Changes to a nanobody interface with a Manduca sexta protein

The starting design was a 122-residue nanobody (VHH) set against strands and neighbouring loops of its target, a lipocalin/cytosolic fatty-acid binding domain-containing protein from Manduca sexta.

Target sequence: MAFLGKEYKLVKHENYDEFLKSLGLPNERVQEMLKNDETEKLVKNGDTYTFYYNSPSDKREVTFTPGLEFVEFVEEGEPIKSTYTIDGNTVHQVSSGSDRVANFTREYDGDNLVVTMTCDKWDGVARAYYKA

Starting design: QVQLQESGGGLVQAGGSLRLSCAASGNVFSIKVVGWYRQAPGKERELVAGISSSGSTYYADSVKGRFTISRDNAKNTVYLQMNSLKPEDTAVYYCAVNTKRRTLNELLIDYWGQGTQVTVSS

Modelled complex:
């Protein structure tokens, strides 16, 4: 898997503000997230995988085993239940709260990464584009 | 270092109630999330309920409405009140603590109790 260990930098996004609002986020939070300049990298360690998210102001890590559900407690809001799966050059993420489900599809193609985002409470599609 | 001791298990008839306790000792101020997992014979261990240091709670769908997780900070103890018990709830129940991240991901749990048996007869 050639995308493992590669750092992908955010280039642009489309409809991300609408997607974030569909998750029930307040407008102030949405505007803050729209201005993030971030990278992401996926690393394999044995049977587990870790996403590393870095921006000038913040660092995040998410560890998963493909197909194994886990729960995260956020500082504001309800807990989030997530499952990640890997199919070739595609990583799928399903994340749910009490009344909505979001889907993230990461498609890796060489130095390009496209993340497609949907929510069951919203009819649109958002995308984020990354370059290595 | 954190040590965990579960108690409150036992034998109960279907429809009955039990209250499990998880008493924490040691560096209890580092605890970010406490969870209850259960493992029935021949099955994988599964997350049942969790509570964060800020009081946010999570319940698995199979127990929602029947189980309540709560915390007594003065006693450093987390409780799992189990009502309307079913034979399917029969398992060893484990207290789990994460001191590094606010997640209940079995791979990242850094402290486990030794378990307490719950048996629900029909």

All structures and outcomes were computed predictions, and none was confirmed by experiment. Numbering is sequential along each chain and follows no antibody scheme.

In the binder's CDR3 loop, R102 and L104 formed backbone-to-backbone hydrogen bonds with target F73 and V71, respectively, and R101 formed a salt bridge with target E61. Binder V33, S52, Y58, R102 and L104 gathered around target F73, while framework L47 rested on target V71. Each candidate was made from, and compared with, the best design so far, called the parent.

The first candidate carried G50R and L104F. Binder G50 had grazed target F73, and L104 had packed against it. According to the structural model, the pair greatly decreased binding. No reliable pose emerged, possibly because the larger side chains crowded the interface.

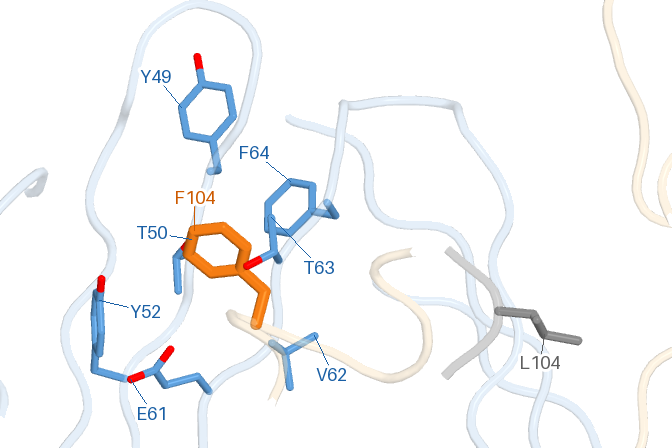
L104F overlaid on the parent's pose near target E61, V62 and T63, with the old side chain gray, the new one orange and target residues blue. Only one of the repeated predictions is pictured each time, with dashes for its possible hydrogen bonds; the text goes by what most predictions agree on, which may be fewer bonds.

S56Y and R102N replaced a serine that skimmed target F73, G77 and P79 and the arginine paired with target F73. The variant was predicted to be a worse binder than the parent. N102 kept the backbone bond and packing, and Y56 lay against target F73 and E76 through E78, so the contacts did not explain the loss.

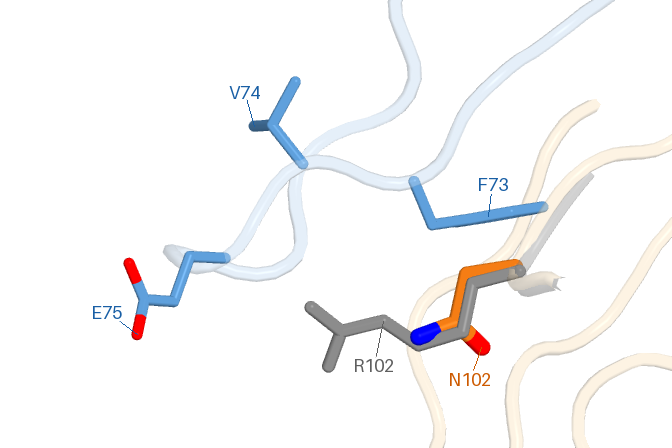
R102N beside target F73, V74 and E75.

R101G, N105L, L107D and L108R came next. R101 had bridged to target E61, N105 had bonded to the target T63 backbone, L107 had brushed target T48 and T65, and L108 had rested on target T63. Predicted binding strength shrank sharply. The binder could not be placed with confidence, perhaps because polar anchors were removed.

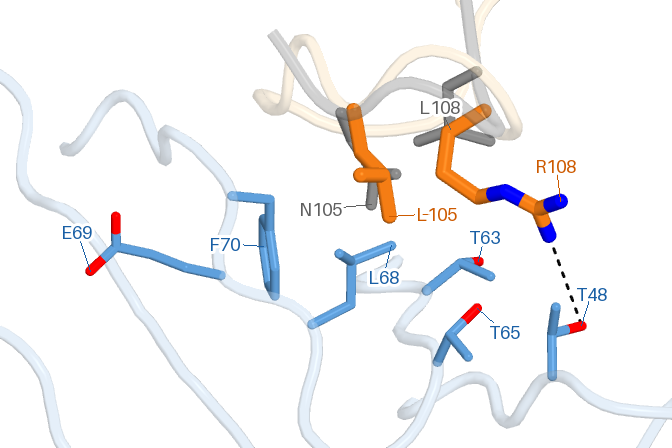
N105L and L108R near target T63, T65 and F70.

T57I, Y58V, T103S and N105T altered CDR2 residues facing target F73 and P79, along with CDR3 residues bonded to the target backbone at V71 and T63. Engineered into the parent, they loosened modelled binding severely. The pose was uncertain, and valine may have been too short to replace the tyrosine ring.

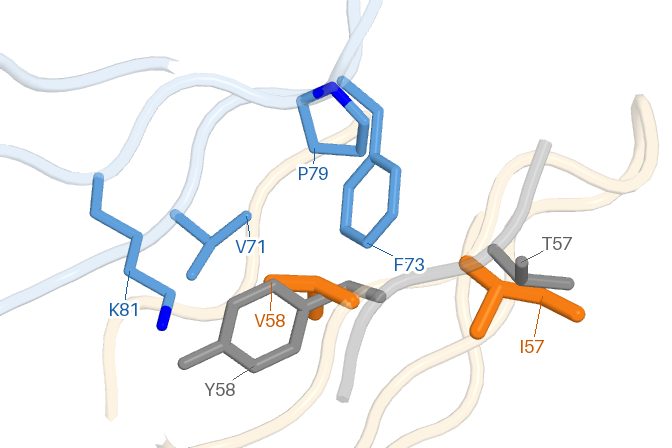
Y58V and T57I near target V71, F73 and P79.

S56I and L107N changed lightly engaged residues, the first beside target F73 and P79 and the second beside target T48 and T65. Predicted engagement of the target intensified, and this candidate became the parent. I56 packed against target F73 and P79, and N107 hydrogen-bonded to target T65, although binder T103 lost its backbone bond. Each new side chain plausibly suited its surroundings, with a hydrocarbon against nonpolar rings and an amide beside a hydroxyl.

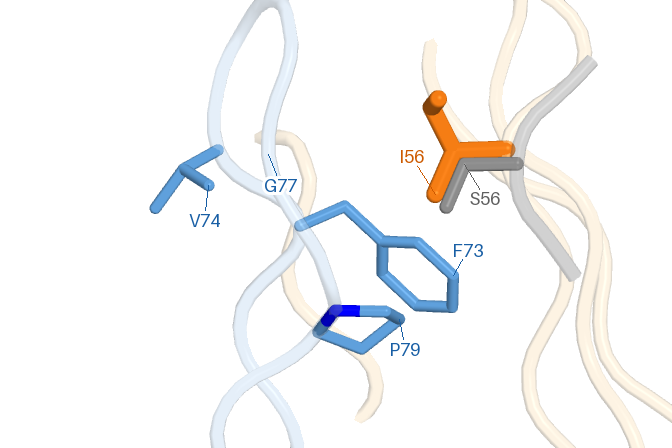
S56I beside target F73, G77 and P79.

R102S and L104S shortened the residues paired with the target backbone. In the new parent, R102 also formed a salt bridge with target E75. The model indicated a large decrease in binding. The backbone bonds survived, but that bridge and the packing of position 104 on target F73 disappeared, suggesting that backbone pairing alone was insufficient.

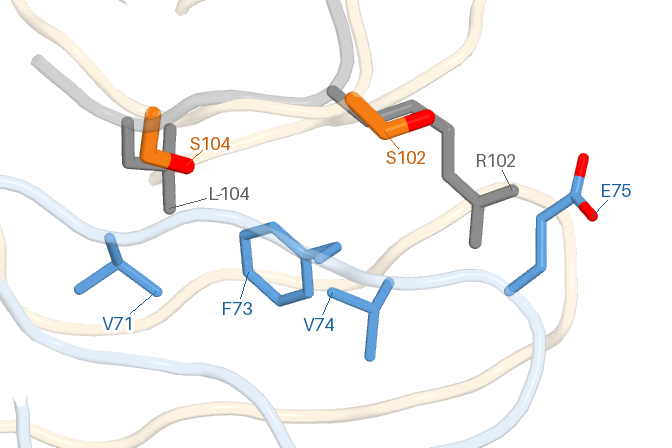
R102S and L104S beside target V71, F73 and E75.

The next candidate combined T57S, R102W, T103L and N105L. Both threonines had made only glancing contacts, whereas R102 had engaged target F73 and E75, and N105 target T63 and F70. It was a worse predicted binder than the parent. L105 settled against target F64, L68 and F70, but this probably did not repay the lost hydrogen bond to target T63 and salt bridges to target E61 and E75.

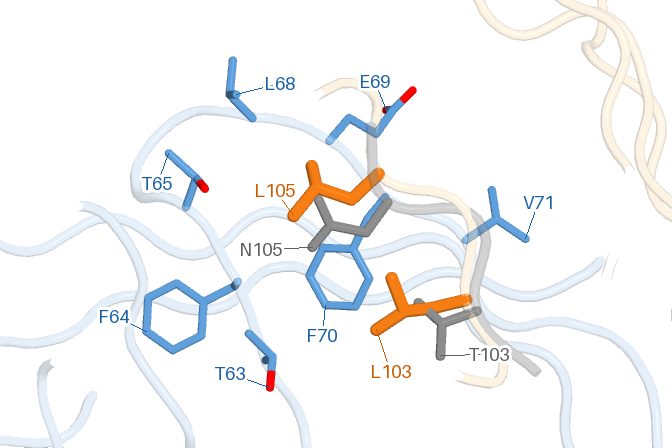
N105L and T103L near target T63, F64, L68 and F70.

S52Y, R102Y and L104Y, all at positions lining target F73, accompanied L108I, at a position touching target T63. Computed binding strength fell steeply. No dependable pose was found, and the added rings may have overfilled the space around target F73.

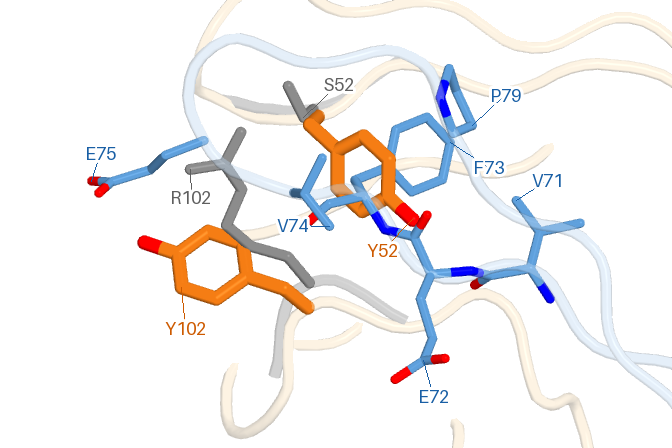
R102Y and S52Y overlaid on the parent's pose near target F73 and E75.

Y58W, R102V, T103E and L104M changed the tyrosine covering target V71, F73 and P79 and the CDR3 stretch alongside target F70 through F73. Introduced into the parent, they were predicted to loosen binding greatly. W58 and M104 kept the same partners, and E103 bonded to the target T63 backbone, but binder I56 stopped packing on target F73. Both salt bridges also vanished, so making CDR3 more negative beside target glutamates may have contributed.

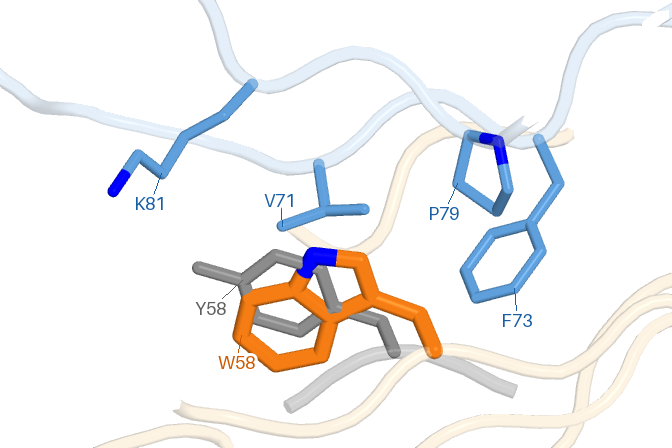
Y58W beside target V71, F73, P79 and K81.

I56W, T103W, N105S and L108H followed. I56 had covered target F73 and P79, T103 had skimmed target F70 through E72, and N105 and L108 had contacted target T63. Modelled engagement waned drastically. With the pose unresolved, excess bulk and loss of the N105 amide both remained possible causes.

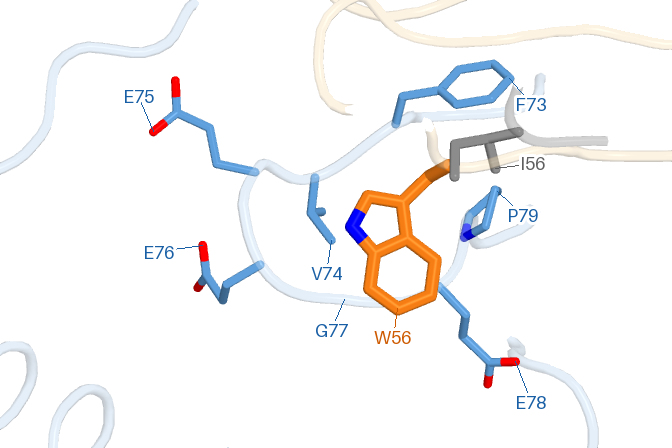
I56W beside target F73, G77 and P79.

Another candidate carried T57I, K100R, T103S and L108A. The threonines had touched the target lightly, K100 had lacked a steady partner, and L108 had leaned on target T63. According to the model, the set increased binding, and it was carried forward. R100 formed a salt bridge with target E61, S103 packed against target F70 and E72, and A108 and R101 both met target T63. I57 stayed peripheral, while R102 lost its packing and salt bridge. Added charge pairing at target E61 was a plausible benefit, though no change was isolated.

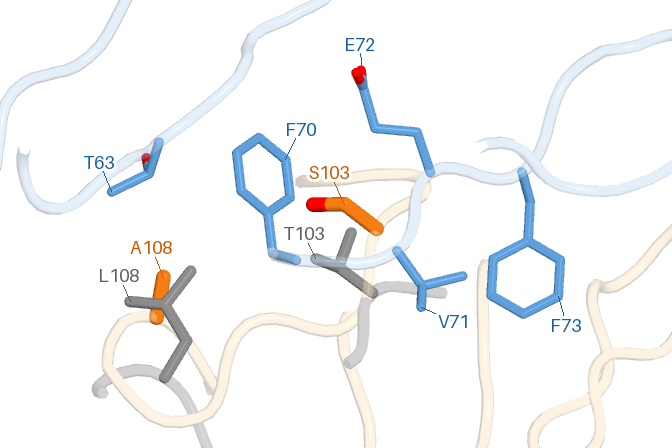
T103S and L108A near target T63, F70 and E72.

S52T, S103R, L104M and N107L affected packing against target F70, E72 and F73 and the hydrogen bond to target T65. The variant was expected to be a far worse binder than the parent. It had no trustworthy pose. Leucine cannot make the asparagine's side-chain bond, and arginine may have fitted poorly at 103.

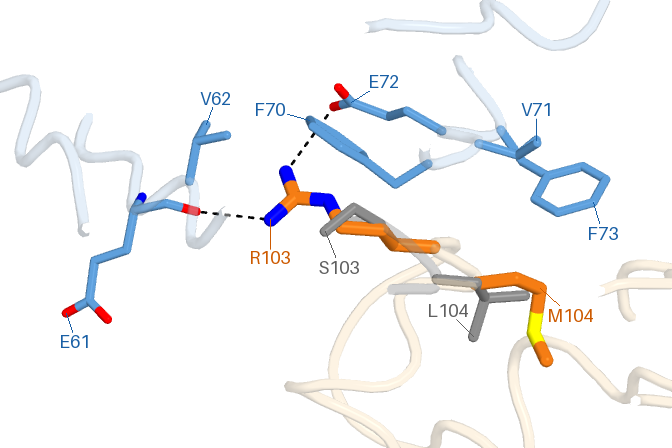
S103R and L104M near target F70, V71, E72 and F73.

V34T, S54G, N98D and E106V changed residues without steady target contacts. Predicted binding strength grew, and this candidate became the parent. The new residues made no steady contacts either, so the interface offered no direct explanation. An effect on loop shape was possible.

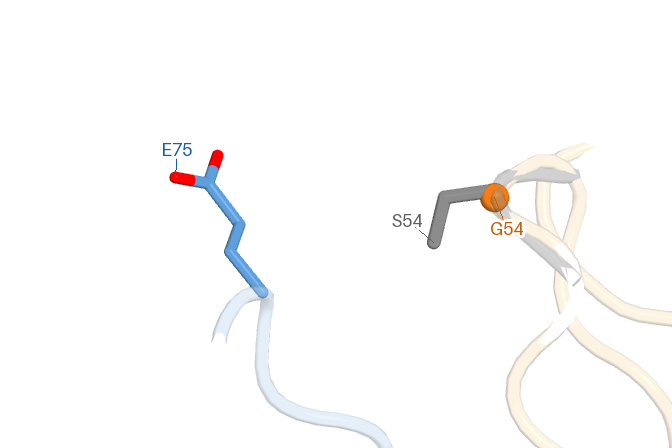
S54G with target E75.

V33I, S52R, I56F and L104I each replaced a residue lying against target F73. Built into the parent, they loosened computed binding greatly. R52 bonded to the target backbone at V74 and E75, and R102 gained salt bridges, but F56 rested on target G77 instead of F73 and P79. The new polar contacts apparently could not offset a disturbed nonpolar fit.

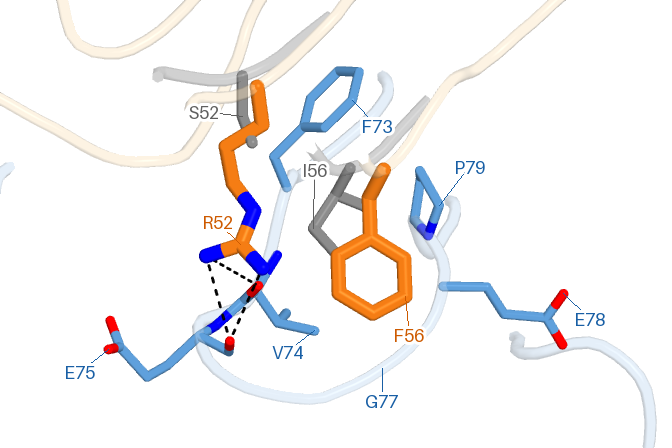
I56F and S52R near target F73, E75, G77 and P79.

S52Y, I56S, S103N and L104V also altered the cluster around target F73, together with the serine against target F70 and E72. Predicted engagement waned sharply. Y52, S56 and N103 hydrogen-bonded to target E75, G77 and T63, respectively. However, position 56 no longer packed on target P79, nor N105 on target F70, again suggesting that extra hydrogen bonds did not replace packing.

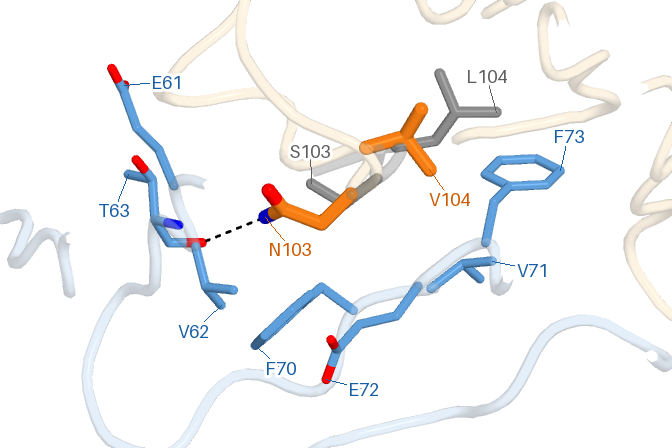
S103N and L104V near target T63, F70, V71 and F73.

R100K, R101P, S103Y and N107Y replaced the arginines paired with target E61, the serine against target F70 and E72, and the asparagine bonded to target T65. The structural model indicated greatly decreased binding. No convincing pose remained. Weaker charge pairing, a proline-constrained backbone or bulky rings could each have been responsible.

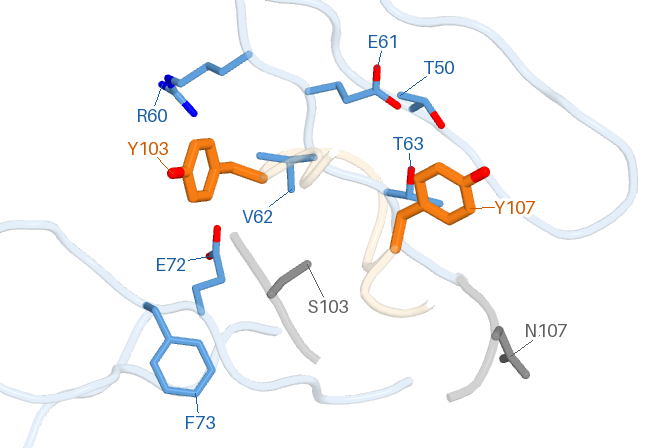
S103Y and N107Y overlaid on the parent's pose near target E61, T63 and E72.

G50Q and L104Y enlarged the glycine that grazed target F73 and the leucine packed against it. The variant was a far worse predicted binder than the parent. Its placement was uncertain, as with G50R and L104F, which was consistent with limited room at one or both positions.

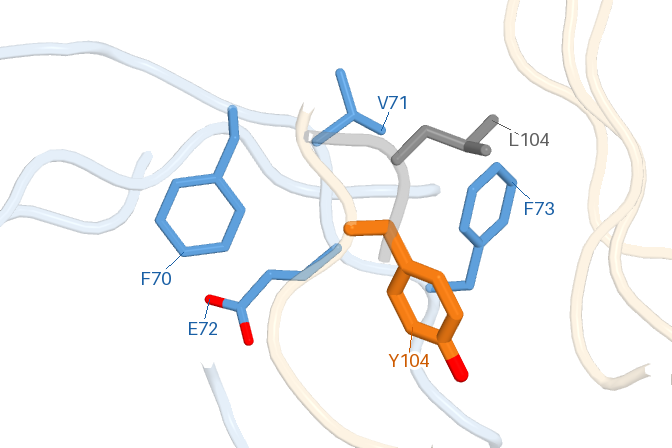
L104Y overlaid on the parent's pose near target V71 and F73.

The best design overall carried V34T, S54G, S56I, T57I, N98D, K100R, T103S, E106V, L107N and L108A. It had a confidently modelled interface and was predicted to bind far better than the starting design.

Final design: QVQLQESGGGLVQAGGSLRLSCAASGNVFSIKVTGWYRQAPGKERELVAGISSGGIIYYADSVKGRFTISRDNAKNTVYLQMNSLKPEDTAVYYCAVDTRRRSLNVNAIDYWGQGTQVTVSS

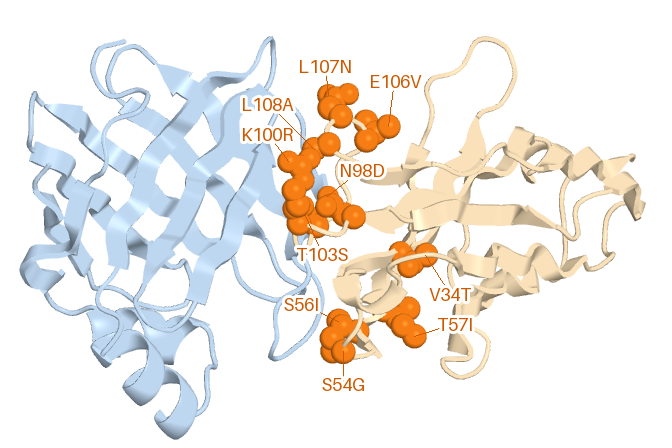
The final complex, with the target pale blue, the binder pale orange and side chains that differ from the start as orange spheres.

For this target, the predictions favored backbone pairing of binder positions 102 and 104 with target F73 and V71, surrounded by close packing from V33, L47, S52, I56, Y58 and L104. They also favored arginines at 100 and 101 facing target E61, asparagines at 105 and 107 bonding to target T63 and T65, and small side chains at 103 and 108.

The predictions disfavored added bulk around target F73, and trading packing for polar contacts or polar anchors for hydrophobic surface. Every candidate that replaced binder G50, S52, Y58, R101, R102, L104 or N105 fared worse. Because changes always came in groups, these preferences are better supported for combinations than for any single residue.